Scientist: The surface our antibody Fv covers is a helix, a neighbouring strand and nearby loops on a response regulator receiver domain protein from Roseovarius.

The target is: MALSSVLVVEDDPVICVGLEVALSDAGCQSLKSACSYEDALAAINARSFDYCILDLDLGNSFKGPFPNEPEGRRLLAILQSRGVSTVVYSGILDEQRRIRDLDPSVITIDKTEPAQTVIEALGRFKRSNSALA

The starting binder is: VH: QVQLVQSGAEVKKPGASVKVSCKAFGYTFTNHNMHWVRQAPGQGLEWVGWIDPDDGETNYAQKFQGRVTMTRDTSISTAYMELSRLRSDDTAVYYCARALKGSTTLGSAEYWGQGTMVTVSS VL: DIQMTQSPSSVSASVGDRVTIACRASQSIEVIVNWYQQRPGKAPQLLIYALNRRASGVPSRFSGSGSGTDFTLTINSLQPEDFATYYCQQSLSRPLTFGGGTKLEIK

Predicted structure:
Amino acid sequence: MALSSVLVVEDDPVICVGLEVALSDAGCQSLKSACSYEDALAAINARSFDYCILDLDLGNSFKGPFPNEPEGRRLLAILQSRGVSTVVYSGILDEQRRIRDLDPSVITIDKTEPAQTVIEALGRFKRSNSALA
Amino acid sequence: QVQLVQSGAEVKKPGASVKVSCKAFGYTFTNHNMHWVRQAPGQGLEWVGWIDPDDGETNYAQKFQGRVTMTRDTSISTAYMELSRLRSDDTAVYYCARALKGSTTLGSAEYWGQGTMVTVSS
Amino acid sequence: DIQMTQSPSSVSASVGDRVTIACRASQSIEVIVNWYQQRPGKAPQLLIYALNRRASGVPSRFSGSGSGTDFTLTINSLQPEDFATYYCQQSLSRPLTFGGGTKLEIK
């Protein structure tokens, strides 16, 4: 069973390529990458995604509506409101802890883990959804 | 069988526009970005841009910004590239090429059309 | 723009030879490099993507390697159908850019 529609939000192109290759190897049917808050927001507004892999550190831009909040965390709130099953892939330990404290159901994976660990985490959402059918 | 079939050769005068079509077969059209790449006679390859046929998002090389428009019609699985204000140095073969699985970061053009010769002469 | 410089611009080799083609980027592109083959009169075809992954149907005699700014395409045991022009391409940064090509001629 292949992953259907996945958004990858990652500003480091090397990490992004690693995720894209891993998703392709896992049979992902539709893949979109975005390298910034603005690009990701535009993608979410233009079409639907079932899953997202989200980097919390998308650059320290003050252009967002919440200048004292990392753009990745703001984007996570939007994705959750849209029902997008999201795995957070972050190297920022304090932000990982904050997210787990606010919502323990959010899967957070540290960037020291390989891309395959992220793909397996997406599979956990897919198994849960299949049980409902 | 994945196949991309392009429209036929065009001869244009300077200042005109050209619209090249690329019809896709053998895959889900909206799952893969479509690149456009040109090759002047005897020269190498030059990227023009890409379109995501699912949502219509485009990205153009700065050199073509303002002169190129990429569109698609998902009902007939066809991508289009229109280049306006043609100059003699726009004479080239224009290829459409399907990206590997929707990725903009890999930038890999997996399957190519046969090419469309566009000749710009006075 | 990231410039890609290929060398040599042409090479003559015999069937069965091992051939290497070099590509240098004007700045680091990590491992985000693709290779294409273009036979005379034909459209290009993807050979190698993401540094060293062969595209579907590409024979194992083709391999890619390198990192940072220096990349190579290697063809082991050259075959008559390998007579073509080869292009490297970076996809780290827009615009996507190609090397100038290397024409492989069979002696």

Colleague: Every structure and outcome here is a computed prediction, not a measurement. Numbering each chain sequentially, heavy CDR-H3 and the light chain lie against the target helix from P13 to D25, while acidic CDR-H2 residues meet target K32 and R47.

Scientist: How would you characterise heavy K101F + light E30S? The lysine hydrogen-bonds to the backbone of target C28, and the glutamate rests against target V14.

Colleague: Predicted binding improves, so this mutant becomes the template, the design we build on. Heavy F101 lies against target E20 and S24, while light S30 only grazes target V14. The ring may cover the helix better than a flexible lysine, though neither swap is tested alone.

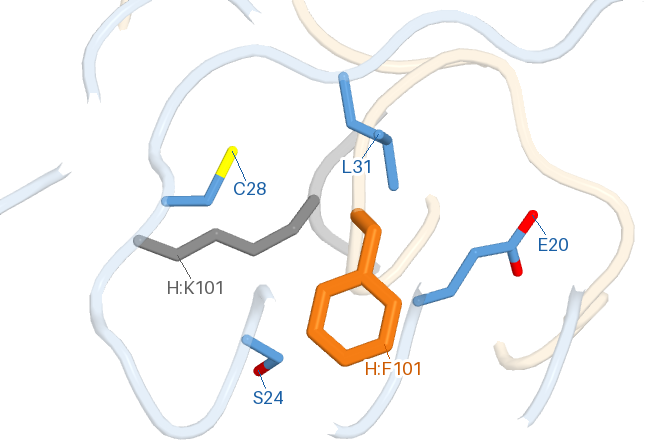
Heavy K101F near target E20, S24 and C28, with the old side chain gray, the new orange and target residues blue. Each close-up shows one of several predicted models, with close polar atoms joined by dashes; a bond that most other predictions lack is treated as absent in the text.

Scientist: Does heavy F101Y + heavy S103I improve on the template? The phenylalanine touches target E20 and S24; the serine touches target K32 and pairs backbone to backbone with L31 and S33.

Colleague: No, predicted binding declines, and the template stays. Those contacts survive, and the tyrosine adds target V21, so the contacts don't explain the loss.

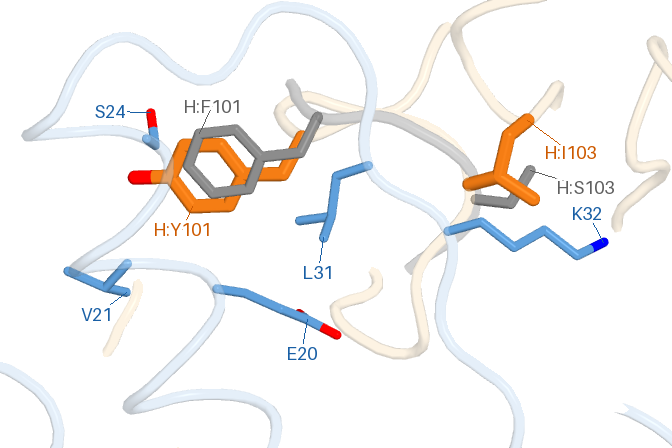
Heavy F101Y + heavy S103I beside target E20, V21, S24, L31 and K32.

Scientist: Does heavy D55G + light L92I do anything at all? The aspartate forms a salt bridge with target K32, and the leucine sits on target P13.

Colleague: Not really; it's predicted to be neutral and isn't kept. Isoleucine still covers target P13, while glycine makes no lasting contact. Neighbouring binder acids may make that bridge dispensable.

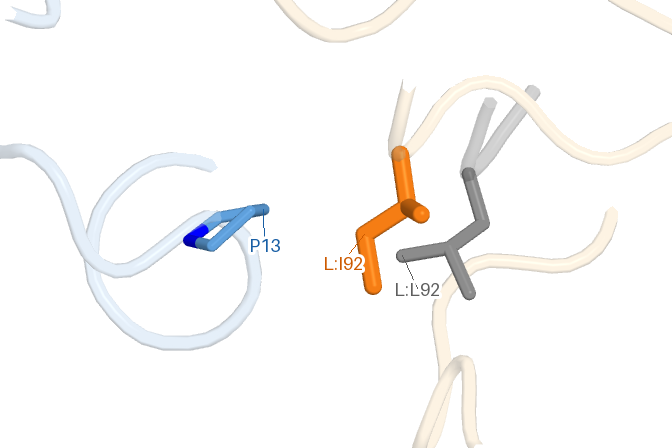
Light L92I beside target P13.

Scientist: Is the binder improved by heavy D54E + heavy S103N? The aspartate bridges to target R47, and the serine pairs with the target strand.

Colleague: It appears so in the prediction, and this is the new template. Heavy N103 keeps the pairing and hydrogen-bonds to target R47, which heavy E54 touches without a salt bridge. Heavy T104 and T105 gain contacts with target S33, although heavy D55 loses its bridge. Together the swaps may seat the loop better along the strand.

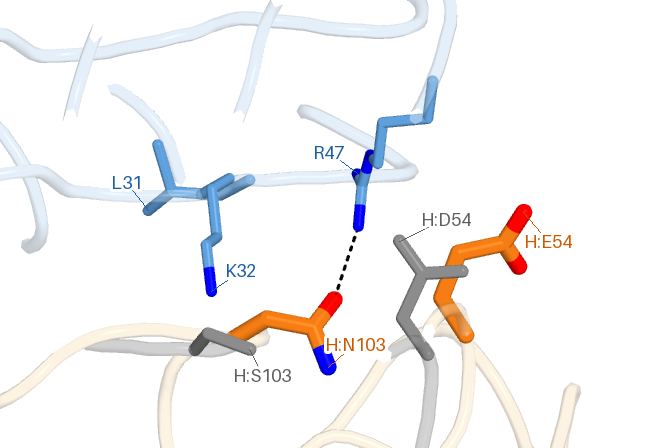
Heavy D54E + heavy S103N with target L31, K32 and R47.

Scientist: What's expected of heavy H32Y + heavy L106S? The histidine has no stable target contact, and the leucine leans on target C16 and V17.

Colleague: Binding is expected to improve, and both swaps join the template. Heavy S106 hydrogen-bonds to target E20, heavy Y32 brushes target Q29, and heavy E57 loses its bridge to target K32. A hydroxyl plausibly suits that carboxylate, but the tyrosine may contribute too.

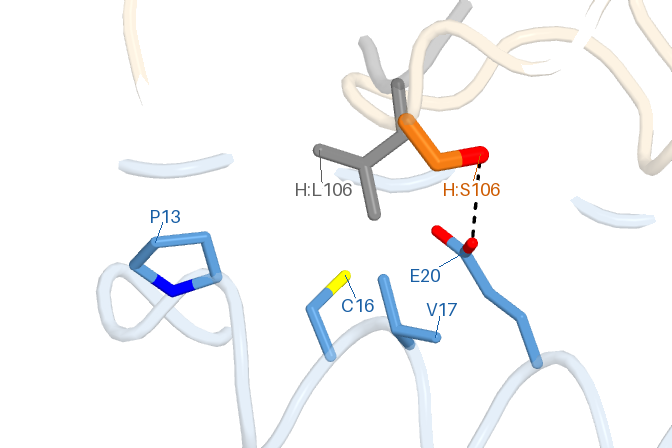
Heavy L106S among target P13, C16, V17 and E20.

Scientist: Characterise heavy F101N + heavy N103W. The ring now covers target E20, V21 and S24, and the asparagine runs along target L31 to S33.

Colleague: Predicted binding is severely impaired, so we keep the template. No reliable pose emerges. Removing the ring from the helix while crowding the strand with tryptophan could disturb both contacts.

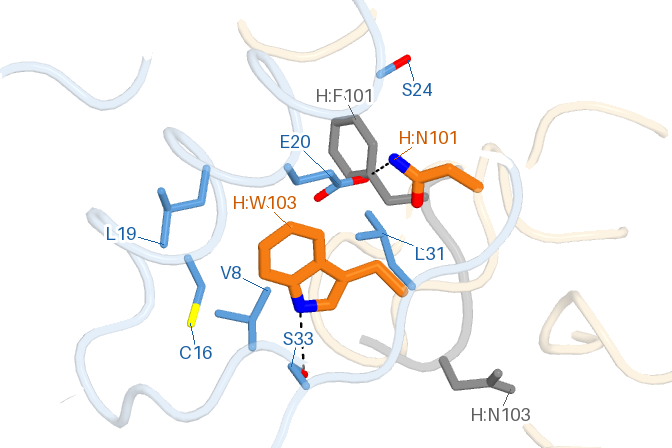
Heavy F101N + heavy N103W with target E20, S24, L31 and S33.

Scientist: Does heavy N103S + heavy T104S do better than the template? The asparagine pairs with the strand, and the threonine nestles among target E20, L31 and S33.

Colleague: No, modelled binding falls sharply. Heavy S103 keeps the pairing, but heavy S104 trades the threonine's packing for a hydrogen bond to target E20. Threonine's methyl group may fill space between helix and strand, though losing the asparagine could also matter.

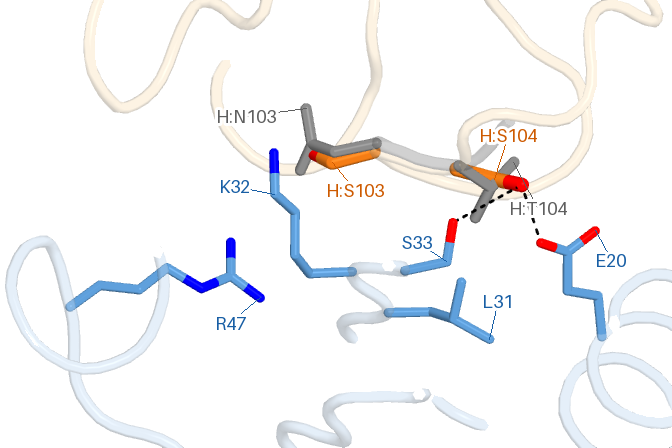
Heavy N103S + heavy T104S near target E20, L31, K32 and S33.

Scientist: Does heavy E54W + heavy N103D change anything? In this template the glutamate bridges to target R47, and the asparagine's backbone bonds to target L31 and S33.

Colleague: Yes, it greatly weakens predicted binding. The pose shifts, and the tryptophan finds no steady partner. Heavy D103 bridges to target K32, but heavy D52 loses its own bridge there and the backbone pairing goes. The new charge pair apparently can't compensate.

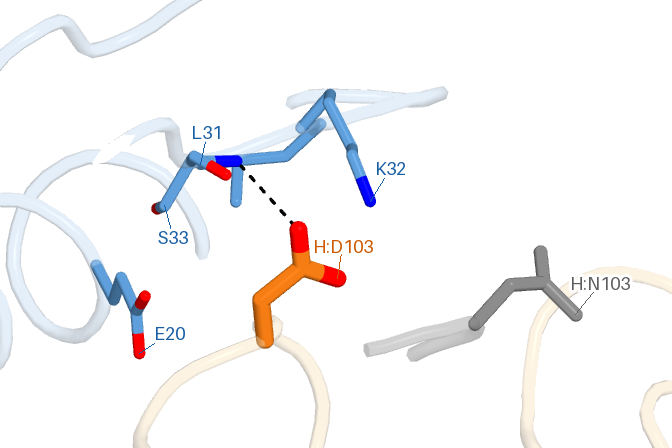
Heavy N103D with target E20, L31, K32 and S33, the old binder overlaid on the mutant's pose.

Scientist: Is heavy N103S + heavy T105S an improvement? Both old residues bond through their backbones to target S33, and the asparagine also contacts target L31 and K32.

Colleague: It appears not; predicted binding worsens, although those contacts persist and offer no explanation. The drop is smaller than when heavy N103S accompanies heavy T104S, suggesting that heavy 104 is the more sensitive threonine.

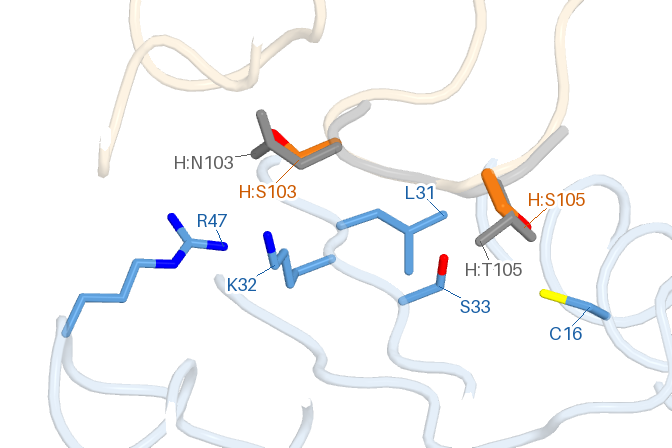
Heavy N103S + heavy T105S beside target C16, L31, K32 and S33.

Scientist: What's the outlook for heavy T104K + light R53L? The threonine touches target E20, L31 and S33; the arginine lies on target V21 and bridges to D25.

Colleague: Binding is expected to be far poorer than the template's, and the binder can't be placed with confidence. Lysine may be too long for the threonine's niche, and leucine cannot form the salt bridge.

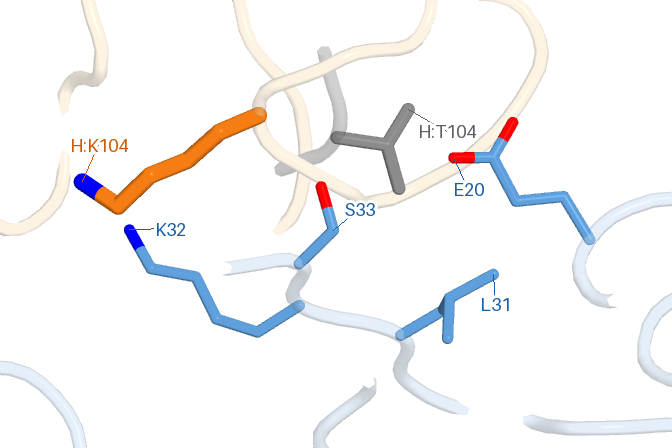
Heavy T104K overlaid on the template's pose, with target E20, L31, K32 and S33.

Scientist: How would you describe heavy E54D + heavy N103Y? The glutamate pairs with target R47, and the asparagine with the target strand.

Colleague: Predicted binding is greatly impaired. The binder shifts: heavy D54 has no steady contact, and heavy Y103 gives up the pairing, touching target S33 and bonding through its backbone to target E20. Heavy F101 slides off target E20 and V21. The mutant containing heavy N103D moves similarly, but both alter heavy 54 too, so the cause is uncertain.

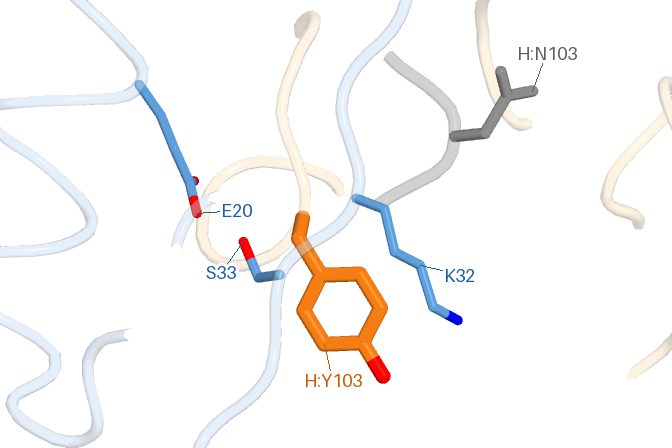
Heavy N103Y with target E20, K32 and S33, the old binder overlaid on the mutant's pose.

Scientist: Does heavy T104R + light L92M beat the template? The threonine sits between target E20 and the strand, and the leucine covers target P13.

Colleague: No, computed binding declines steeply, leaving no trustworthy pose. As with lysine, a long charged side chain may not fit at heavy 104, though I can't rule out the methionine.

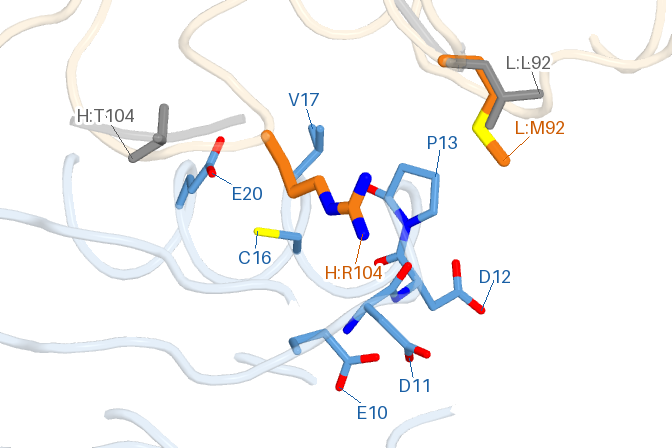
Heavy T104R + light L92M overlaid on the template's pose, near target P13, C16, V17 and E20.

Scientist: Does heavy F101Q + heavy T105K have any effect? The ring spans target E20, V21 and S24, and the threonine's backbone bonds to target S33.

Colleague: Yes, it weakens predicted binding. Glutamine retains only target E20. Lysine keeps the backbone bond and reaches target C35, and polar contacts with target K32 and R47 return elsewhere. Lost helix coverage may outweigh those gains.

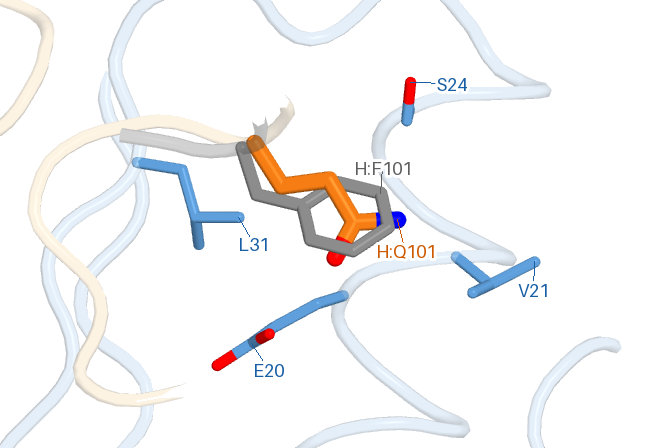
Heavy F101Q beside target E20, V21, S24 and L31.

Scientist: Is the binder helped by heavy T104Q + light I32V? The threonine contacts target E20, L31 and S33, and the isoleucine target V14 and V17.

Colleague: It appears not; modelled binding is much worse. Glutamine keeps only target E20, and valine only target V17. Heavy N103 loses its bond to target S33, and heavy S106 its bond to target E20, so poorer packing may unsettle the whole loop.

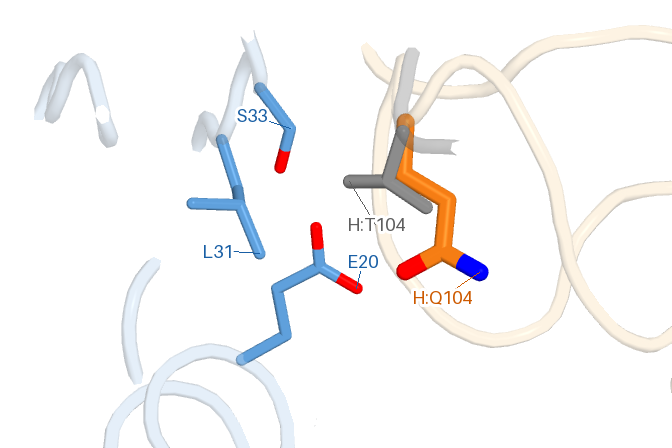
Heavy T104Q with target E20, L31 and S33.

Scientist: What do you expect from heavy N31D + heavy T105A? The asparagine skims target Q29, S30, L31 and R47, and the threonine bonds to target S33.

Colleague: Predicted binding is comparable, so the template stands. Heavy D31 gains a salt bridge to target R47, with no evident net benefit. Alanine keeps the bond to target S33, which needs only backbone.

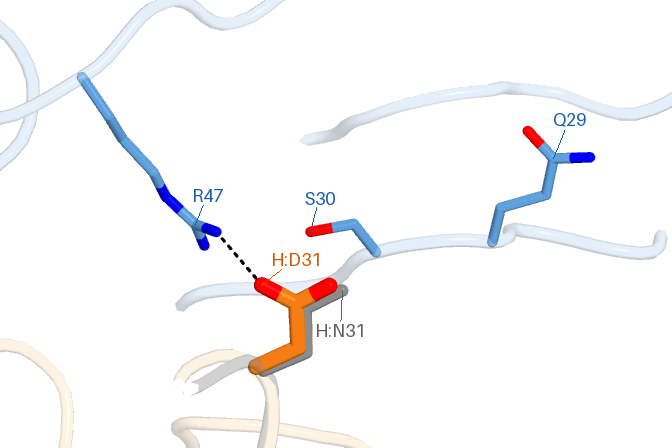
Heavy N31D near target Q29, S30 and R47.

Scientist: Which design comes out best overall?

Colleague: The template carrying heavy H32Y + D54E + K101F + S103N + L106S, with light E30S. It's predicted to bind far better than the start, with moderate confidence in the interface.

Its sequence is: VH: QVQLVQSGAEVKKPGASVKVSCKAFGYTFTNYNMHWVRQAPGQGLEWVGWIDPEDGETNYAQKFQGRVTMTRDTSISTAYMELSRLRSDDTAVYYCARALFGNTTSGSAEYWGQGTMVTVSS VL: DIQMTQSPSSVSASVGDRVTIACRASQSISVIVNWYQQRPGKAPQLLIYALNRRASGVPSRFSGSGSGTDFTLTINSLQPEDFATYYCQQSLSRPLTFGGGTKLEIK

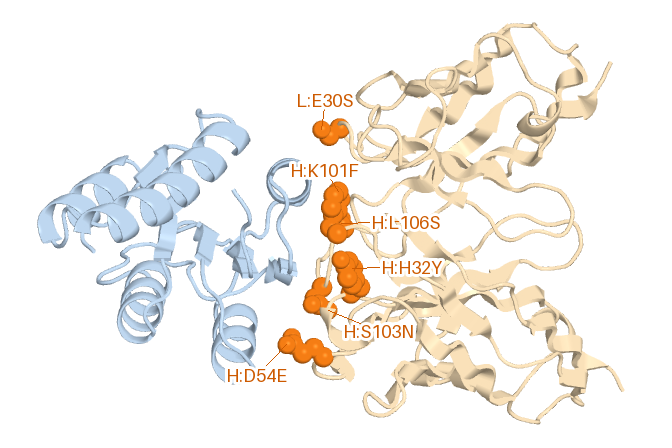
The final complex, with the target pale blue, the binder pale orange and side chains that differ from the start as orange spheres.

Scientist: So what does this target want from a binder?

Colleague: The predictions favor a CDR-H3 that spans helix and strand. That means phenylalanine at heavy 101 over target E20, V21 and S24, asparagine at heavy 103 with its backbone paired to target L31 and S33, compact threonine at heavy 104, and serine at heavy 106 for target E20. Around it, acids at heavy 52, 54 and 55 meet target K32 and R47, aliphatic light I32 and L92 cover target P13, V14 and V17, and light R53 pairs with target D25.

Heavy 31, 55 and 105 look more tolerant, though swaps made in pairs leave individual preferences as inferences. The predictions argue against polar replacements at heavy 101, bulky or acidic residues at heavy 103, and either trimming or lengthening heavy T104.